# Nanobody variants against an HMA domain-containing protein

The target was an HMA domain-containing protein from Candidatus Woesebacteria.

Target sequence: MAIFSKNLETKKTTFQIQGMHCVSCAMCIDGCLEDTPGVIKAETIFSKSLTIVSYNPKQLTTEKVKEIIEKVGYHVTSTLDSSS

Starting nanobody, numbered sequentially along the chain: EVQLQASGGGLVQAGGSLRLSCAASRSISDFAVNGWYRQAPGKQRELVASINHRGKTYYPDSVKGRFAISRDNAENTVYLQMNSLKPEDTAVYYCNTLDAGGRQFWGQGTQVTVSS

All structures and outcomes here were computed rather than measured, and real binding may differ.

## L98Q/G102Q

Introducing L98Q/G102Q into the starting nanobody improved predicted binding. Both positions lie in CDR3. Leu98 had rested against target Cys28, whereas Gln98 hydrogen-bonded to target Ser24. Gly102 had made no steady contact, but Gln102 hydrogen-bonded to the backbone of target Val72 and to target Tyr74, also lying against that tyrosine. In CDR2, binder Arg54 gained contact with target Gly31.

Glutamine's reach and polar amide plausibly suited these partners, although neither mutation was tested alone. This variant became the running best.

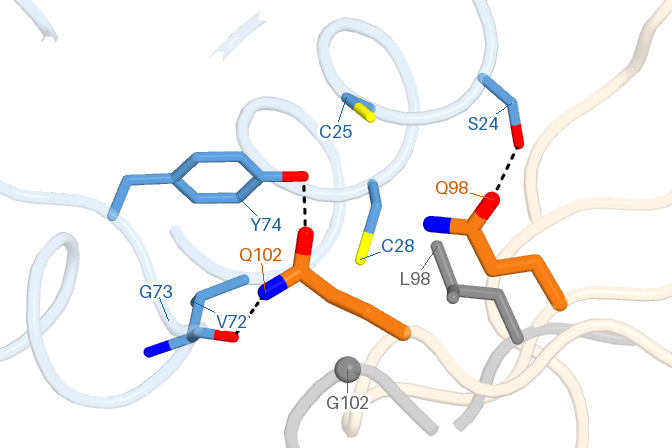
L98Q/G102Q, with old side chains in gray, new ones in orange, and target residues including Ser24, Cys28, Val72 and Tyr74 in blue. Dashes in these pictures mark polar contacts in a single prediction; some don't hold up in repeat predictions, and the text doesn't count them.

## I51V/N52T/Q102G

Per the model, I51V/N52T/Q102G probably impaired recognition of the target severely. In the running best, CDR2 residue Ile51 had only grazed target Met27, while binder Asn52 lay against that methionine and hydrogen-bonded to its backbone. Returning to glycine at 102 removed the side chain that had reached target Val72 and Tyr74. The variant could not be placed reliably on the target, so its new contacts were unknown, and it was dropped.

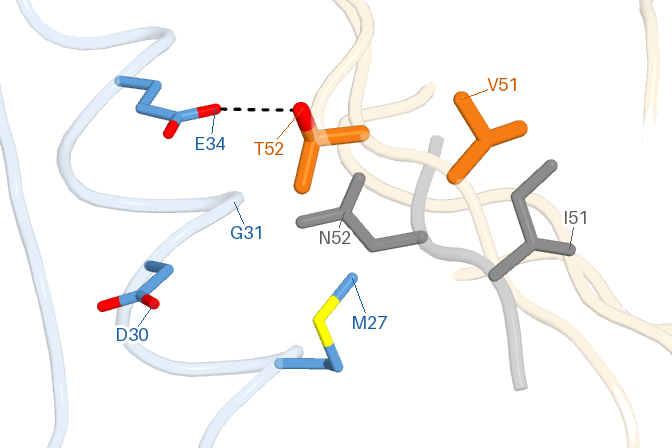
N52T and I51V beside target Met27, Asp30, Gly31 and Glu34.

## N52P/Q102Y

N52P/Q102Y appeared highly detrimental to predicted binding and was not kept. Proline lacks the side-chain amide of binder Asn52, which had bonded to the backbone of target Met27, and it restricts loop shape. Tyrosine put a bulky ring where binder Gln102 had met target Val72 and Tyr74. Either change could have hurt, but no dependable complex emerged to show how.

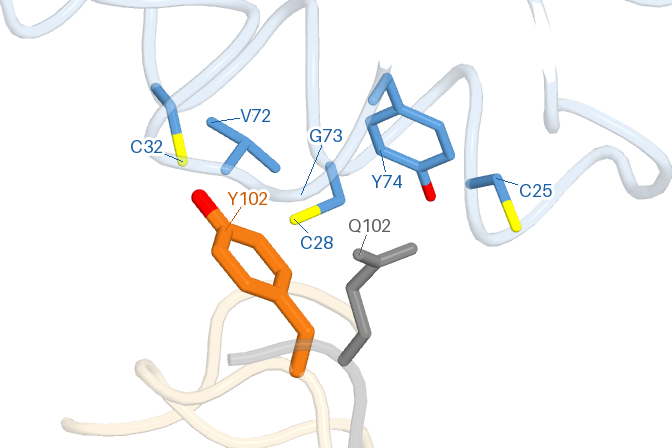
Q102Y laid onto the earlier design's pose, near target Val72, Gly73 and Tyr74.

## N52I/K56H/Q98F

With N52I/K56H/Q98F came a steep decline in modelled binding, and the running best stood. Lys56 in CDR2 had lain along target Met27 and formed a salt bridge with target Asp30, a role that the shorter, mostly neutral histidine would fill poorly. The other mutations put nonpolar side chains where the binder had hydrogen-bonded to target Met27 and Ser24. Lost polar pairing was a plausible cause, though the variant's placement was uncertain.

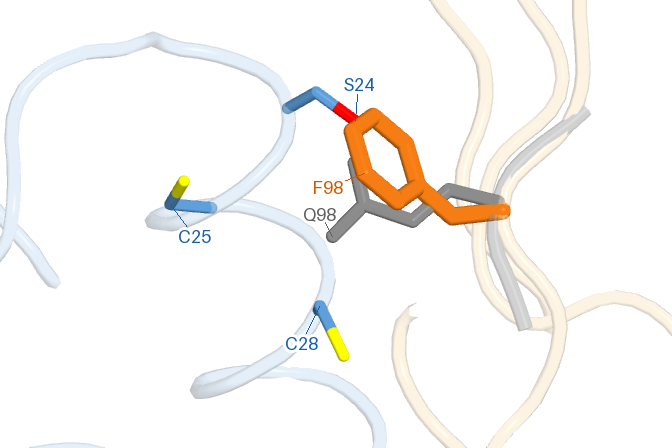
Q98F laid onto the earlier design's pose, with target Ser24, Cys25 and Cys28.

## N52T/Q102G

The model indicated that N52T/Q102G probably weakened recognition greatly. The pair replaced binder Asn52, which had held target Met27, and binder Gln102, which had held target Val72 and Tyr74. No trustworthy binding geometry resulted, and the variant was set aside. Because binder Ile51 was untouched, I51V had not been necessary for the earlier decline with this same pair.

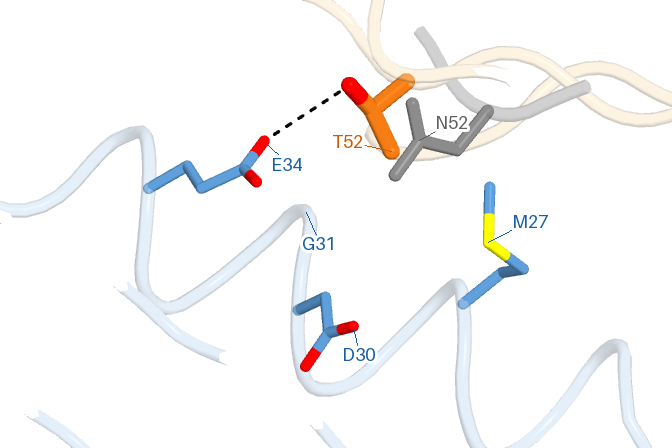
N52T with target Met27, Asp30, Gly31 and Glu34.

## R54S/Q98S

R54S/Q98S looked strongly detrimental to computed binding and was discarded. Arg54 in CDR2 had formed salt bridges with target Glu34 and Asp35, while binder Gln98 had bonded to target Ser24. Serine is short and uncharged, so it probably could not replace arginine against this acidic stretch of helix. The complex was unresolved, however, and the shortening at 98 may also have mattered.

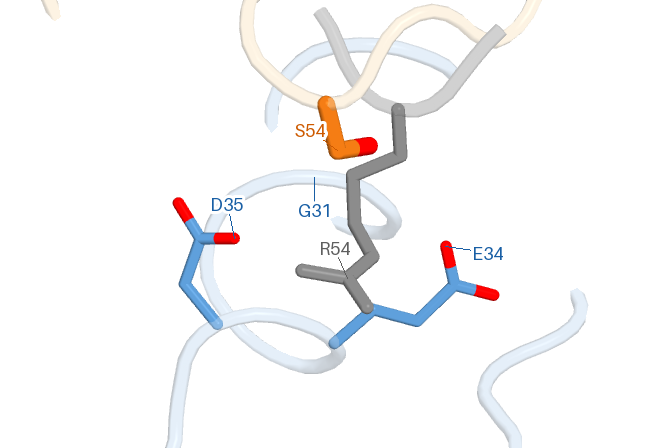
R54S near target Gly31, Glu34 and Asp35.

## H53K/Q102G

Introducing H53K/Q102G lowered predicted binding, leaving the running best unchanged. His53 in CDR2 had sat against target Gly31 and Asp35 and hydrogen-bonded to the aspartate. Lysine might seem a natural partner for that acid, but any benefit was outweighed in a variant that also lacked binder Gln102. The prediction was too uncertain to show where the lysine went.

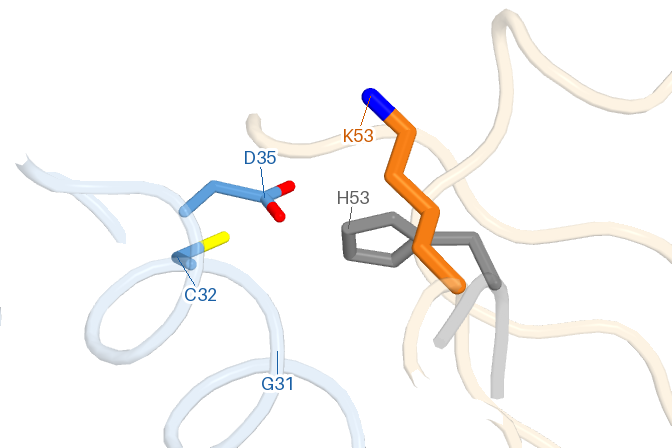
H53K beside target Gly31, Cys32 and Asp35.

## I51V/N52T/H53N

Per the model, I51V/N52T/H53N probably enhanced recognition by a large margin. Binder Thr52 exchanged the asparagine's hold on target Met27 for contact with target Gly31 and a hydrogen bond to target Glu34. Binder Asn53 kept the histidine's bond to target Asp35 but no longer touched Gly31. Binder Val51, like isoleucine, only brushed Met27.

Other contacts shifted too. Binder Arg54 left target Gly31 and gained hydrogen bonds to the backbone of target Glu34 and Val39, while CDR1 residue Ala32 settled against Gly31. Binder Val33 and Leu47 lost contact with target Ser24 and Val23, respectively.

Glycine leaves a helix surface open to close approach, which may have suited the compact threonine. Since N52T had fared badly alongside His53 and Gly102, its value apparently depended on the surrounding binder sequence. All three mutations entered the running best.

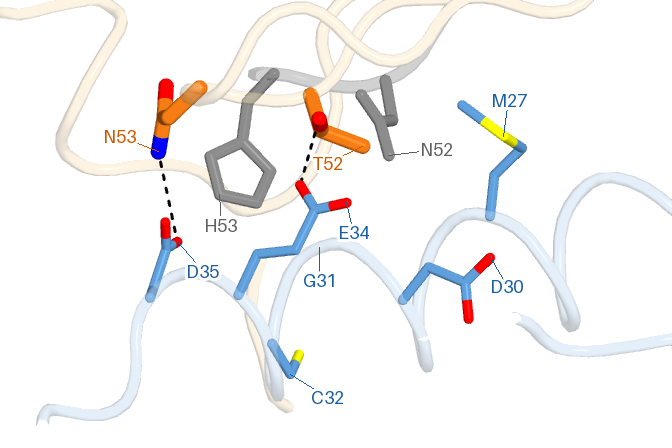
N52T and H53N with target Met27, Gly31, Glu34 and Asp35.

## T57V/Q102E

T57V/Q102E appeared inconsequential for predicted binding and was not carried forward. CDR2 position 57 hardly reached target Met27 with either side chain. Binder Glu102 lost the glutamine's hydrogen bonds to target Val72 and Tyr74 and merely skimmed target Val72 and Gly73. Those bonds therefore seemed dispensable in this background, unless the valine offset their loss.

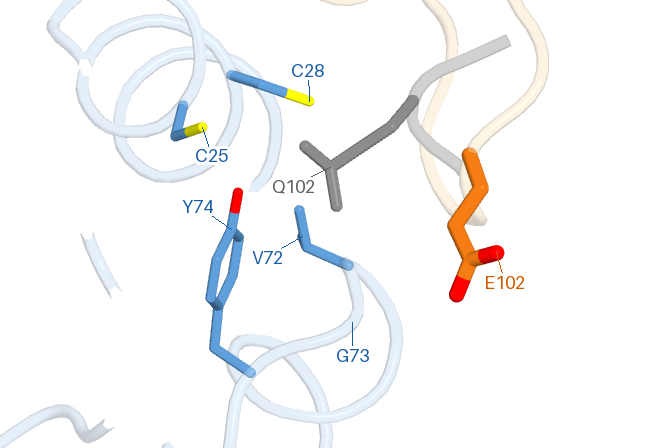
Q102E near target Val72, Gly73 and Tyr74.

## K56E/Y58M

Making the K56E/Y58M mutations brought a sharp fall in expected binding. Binder Lys56 had paired with target Asp30 and hydrogen-bonded to the backbone of target Ala42, and Tyr58, also in CDR2, had covered target Val23 and Met27. Glutamate would probably repel the aspartate, while methionine would give up a broad ring over a hydrophobic patch. Neither explanation could be checked without a credible bound structure. The running best stayed as it was.

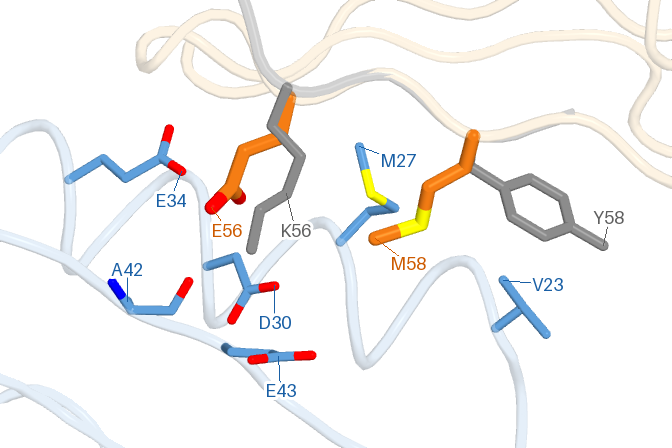
K56E/Y58M laid onto the earlier design's pose, with target Val23, Met27, Asp30 and Ala42.

## R54T/G101S

According to the model, R54T/G101S probably damaged recognition badly, and it was dropped. Binder Arg54 had been hydrogen-bonding to the backbone of target Glu34, Val39 and Ile40, whereas Gly101 in CDR3 had scarcely met target Val72. Threonine has neither arginine's length nor its spread of hydrogen-bond donors. That made R54T the likelier cause, although it was not isolated and the variant had no well-defined position on the target.

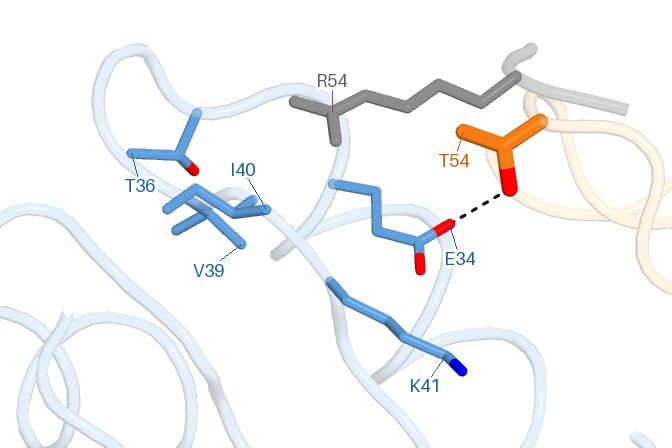
R54T beside target Glu34, Val39 and Ile40.

## S50L/V51H

S50L/V51H seemed to make little difference to modelled binding. At the start of CDR2, Ser50 had only grazed target Met27, while Leu50 rested against both Ser24 and Met27 of the target. Binder His51 remained as peripheral as the valine had been. The added contact brought no evident net gain, and neither mutation was retained.

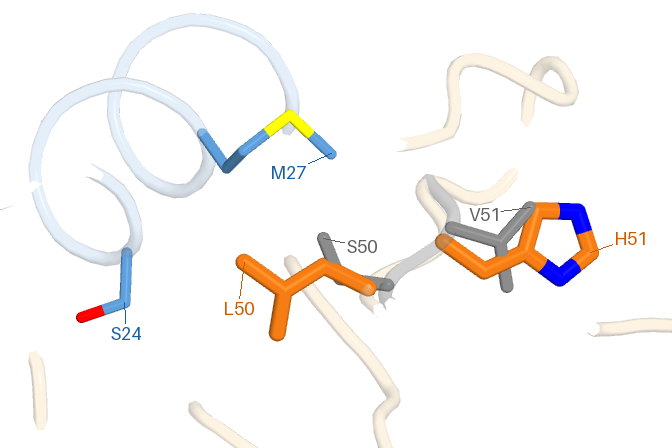
S50L/V51H with target Ser24 and Met27.

## K56R/D99L

Introducing K56R/D99L produced a decline in predicted binding, so the running best held. Binder Arg56 kept the salt bridge to target Asp30 and reached target Glu43, but lost the lysine's contact with target Met27 and its bond to the backbone of target Ala42. CDR3 position 99 stayed at the fringe of target Cys28. Positive charge alone may not have been enough at 56, though removing binder Asp99 could also have affected its loop.

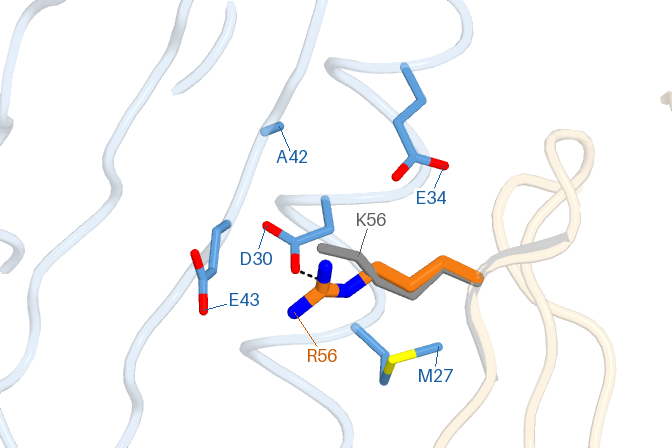
K56R near target Met27, Asp30, Ala42 and Glu43.

## K56R/Q98F

Per the model, K56R/Q98F probably impaired recognition greatly, and it was not kept. Binder Arg56 made the same exchange of contacts as in the preceding variant. Binder Gln98 by now lay against target Cys28, as did the phenylalanine replacing it, but binder Gln102 no longer rested on target Tyr74. The deeper decline suggested that a bulky ring at 98 disturbed CDR3, adding to any cost of the arginine.

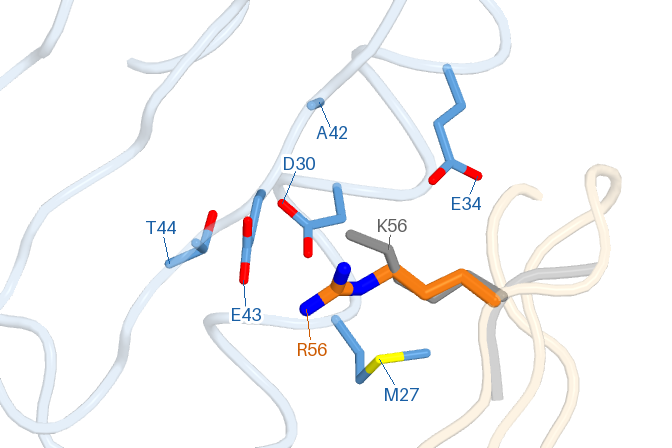
K56R with target Met27, Asp30, Ala42, Glu43 and Thr44.

## G101Y/Q102G

G101Y/Q102G appeared beneficial to predicted binding. Where binder Gly101 had hardly reached target Val72, Tyr101 lay against target Lys71, whose long aliphatic stem and charged tip can both suit an aromatic ring. Binder Gly102 gave up the glutamine's bonds to target Val72 and Tyr74.

Q102G had previously occurred only in poorer variants, so its effect apparently depended on context. Here a flexible glycine may have helped the tyrosine settle, but the two were not tested separately. Both joined the running best.

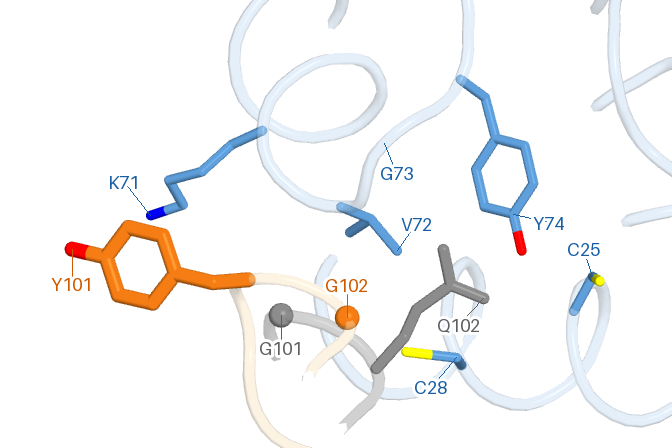
G101Y/Q102G beside target Lys71, Val72, Gly73 and Tyr74.

## S50Q/T52P/Y101F

With S50Q/T52P/Y101F came a large drop in computed binding, and the variant was discarded. Proline removed the hydroxyl of binder Thr52, which had bonded to target Glu34, and may have distorted CDR2. Glutamine added bulk near target Met27, while phenylalanine preserved the ring that had met target Lys71. Proline was a reasonable suspect, having featured in an earlier steep decline, but no reliable complex was available to confirm this.

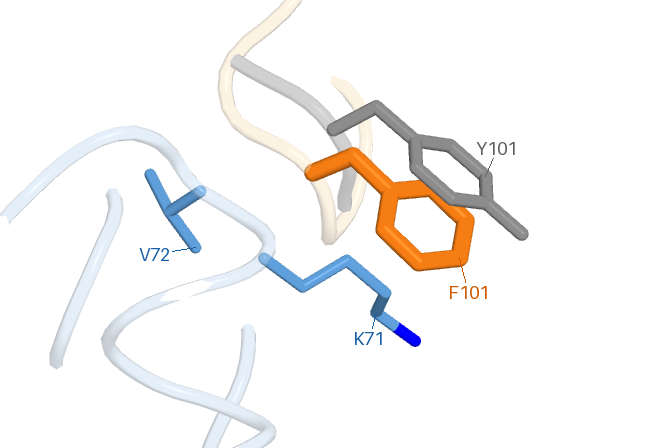
Y101F laid onto the earlier design's pose, near target Lys71 and Val72.

## F31Y/N53H/Q98H

The model indicated that F31Y/N53H/Q98H probably weakened recognition severely. Phe31 in CDR1 had only skimmed target Asp35, binder Asn53 had hydrogen-bonded to it, and binder Gln98 had rested on target Cys28. Histidine rings may have fitted poorly in place of the amides, but the variant's placement was too doubtful to assign a cause. The running best was unchanged.

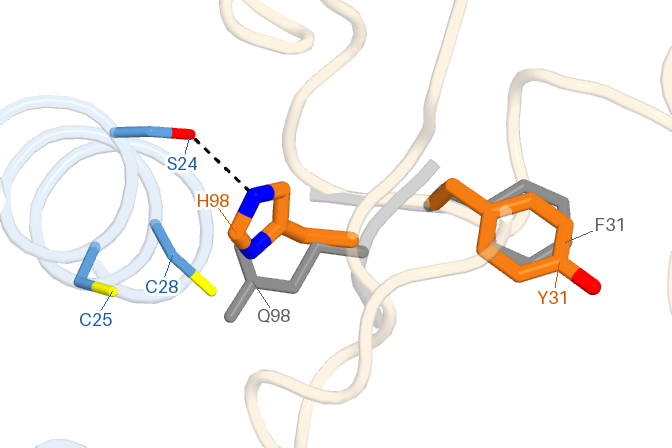
Q98H and F31Y, with target Ser24, Cys25 and Cys28.

## The overall best design

The best design carried I51V/N52T/H53N/L98Q/G101Y, with position 102 back at its original glycine. Its modelled interface was confident, and its predicted binding was far better than that of the starting nanobody.

Final sequence: EVQLQASGGGLVQAGGSLRLSCAASRSISDFAVNGWYRQAPGKQRELVASVTNRGKTYYPDSVKGRFAISRDNAENTVYLQMNSLKPEDTAVYYCNTQDAYGRQFWGQGTQVTVSS

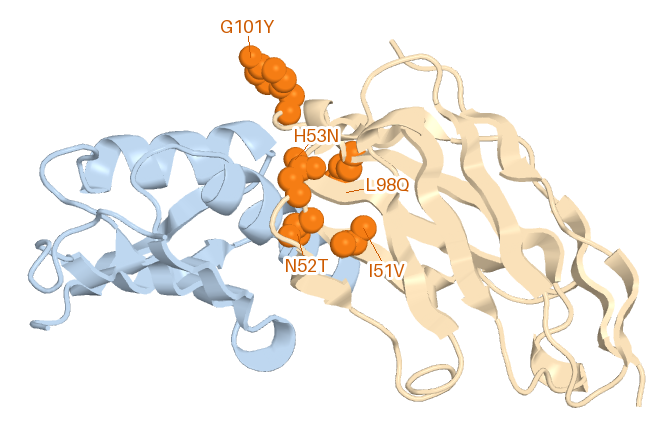
The whole final complex, with the target in pale blue, the binder in pale orange and side chains that differ from the start as orange spheres.

## What the predictions favored

The predictions favored an interface carried mainly by CDR2, with polar side chains facing the target's acidic Asp30, Glu34 and Asp35. Compact hydrogen-bonding residues worked in combination at binder positions 52 and 53, with threonine meeting Glu34 and asparagine meeting Asp35. Long, positive side chains suited the positions beyond them: binder Arg54 reached the target backbone at Glu34, Val39 and Ile40, and binder Lys56 linked target Asp30 and Ala42.

Around this center, the favored contacts were largely nonpolar. Binder Ala32 fitted against target Gly31 and Cys32, binder Val33 against target Met27 and Cys28, and binder Tyr58 over target Val23 and Met27, with framework Leu47 beside target Ser24. Of these, only Tyr58 was ever varied. In CDR3, the preferred arrangement was glutamine at 98 against target Cys28 and tyrosine at 101 against target Lys71, followed by glycine.

The predictions disfavored variants with proline at binder position 52, a short side chain at 54, a ring at 98, or any tested replacement for Lys56, even arginine. Each of these came with other mutations, so they were warnings rather than isolated effects. As N52T and Q102G showed, a mutation found in a poor variant could still belong in a favored combination.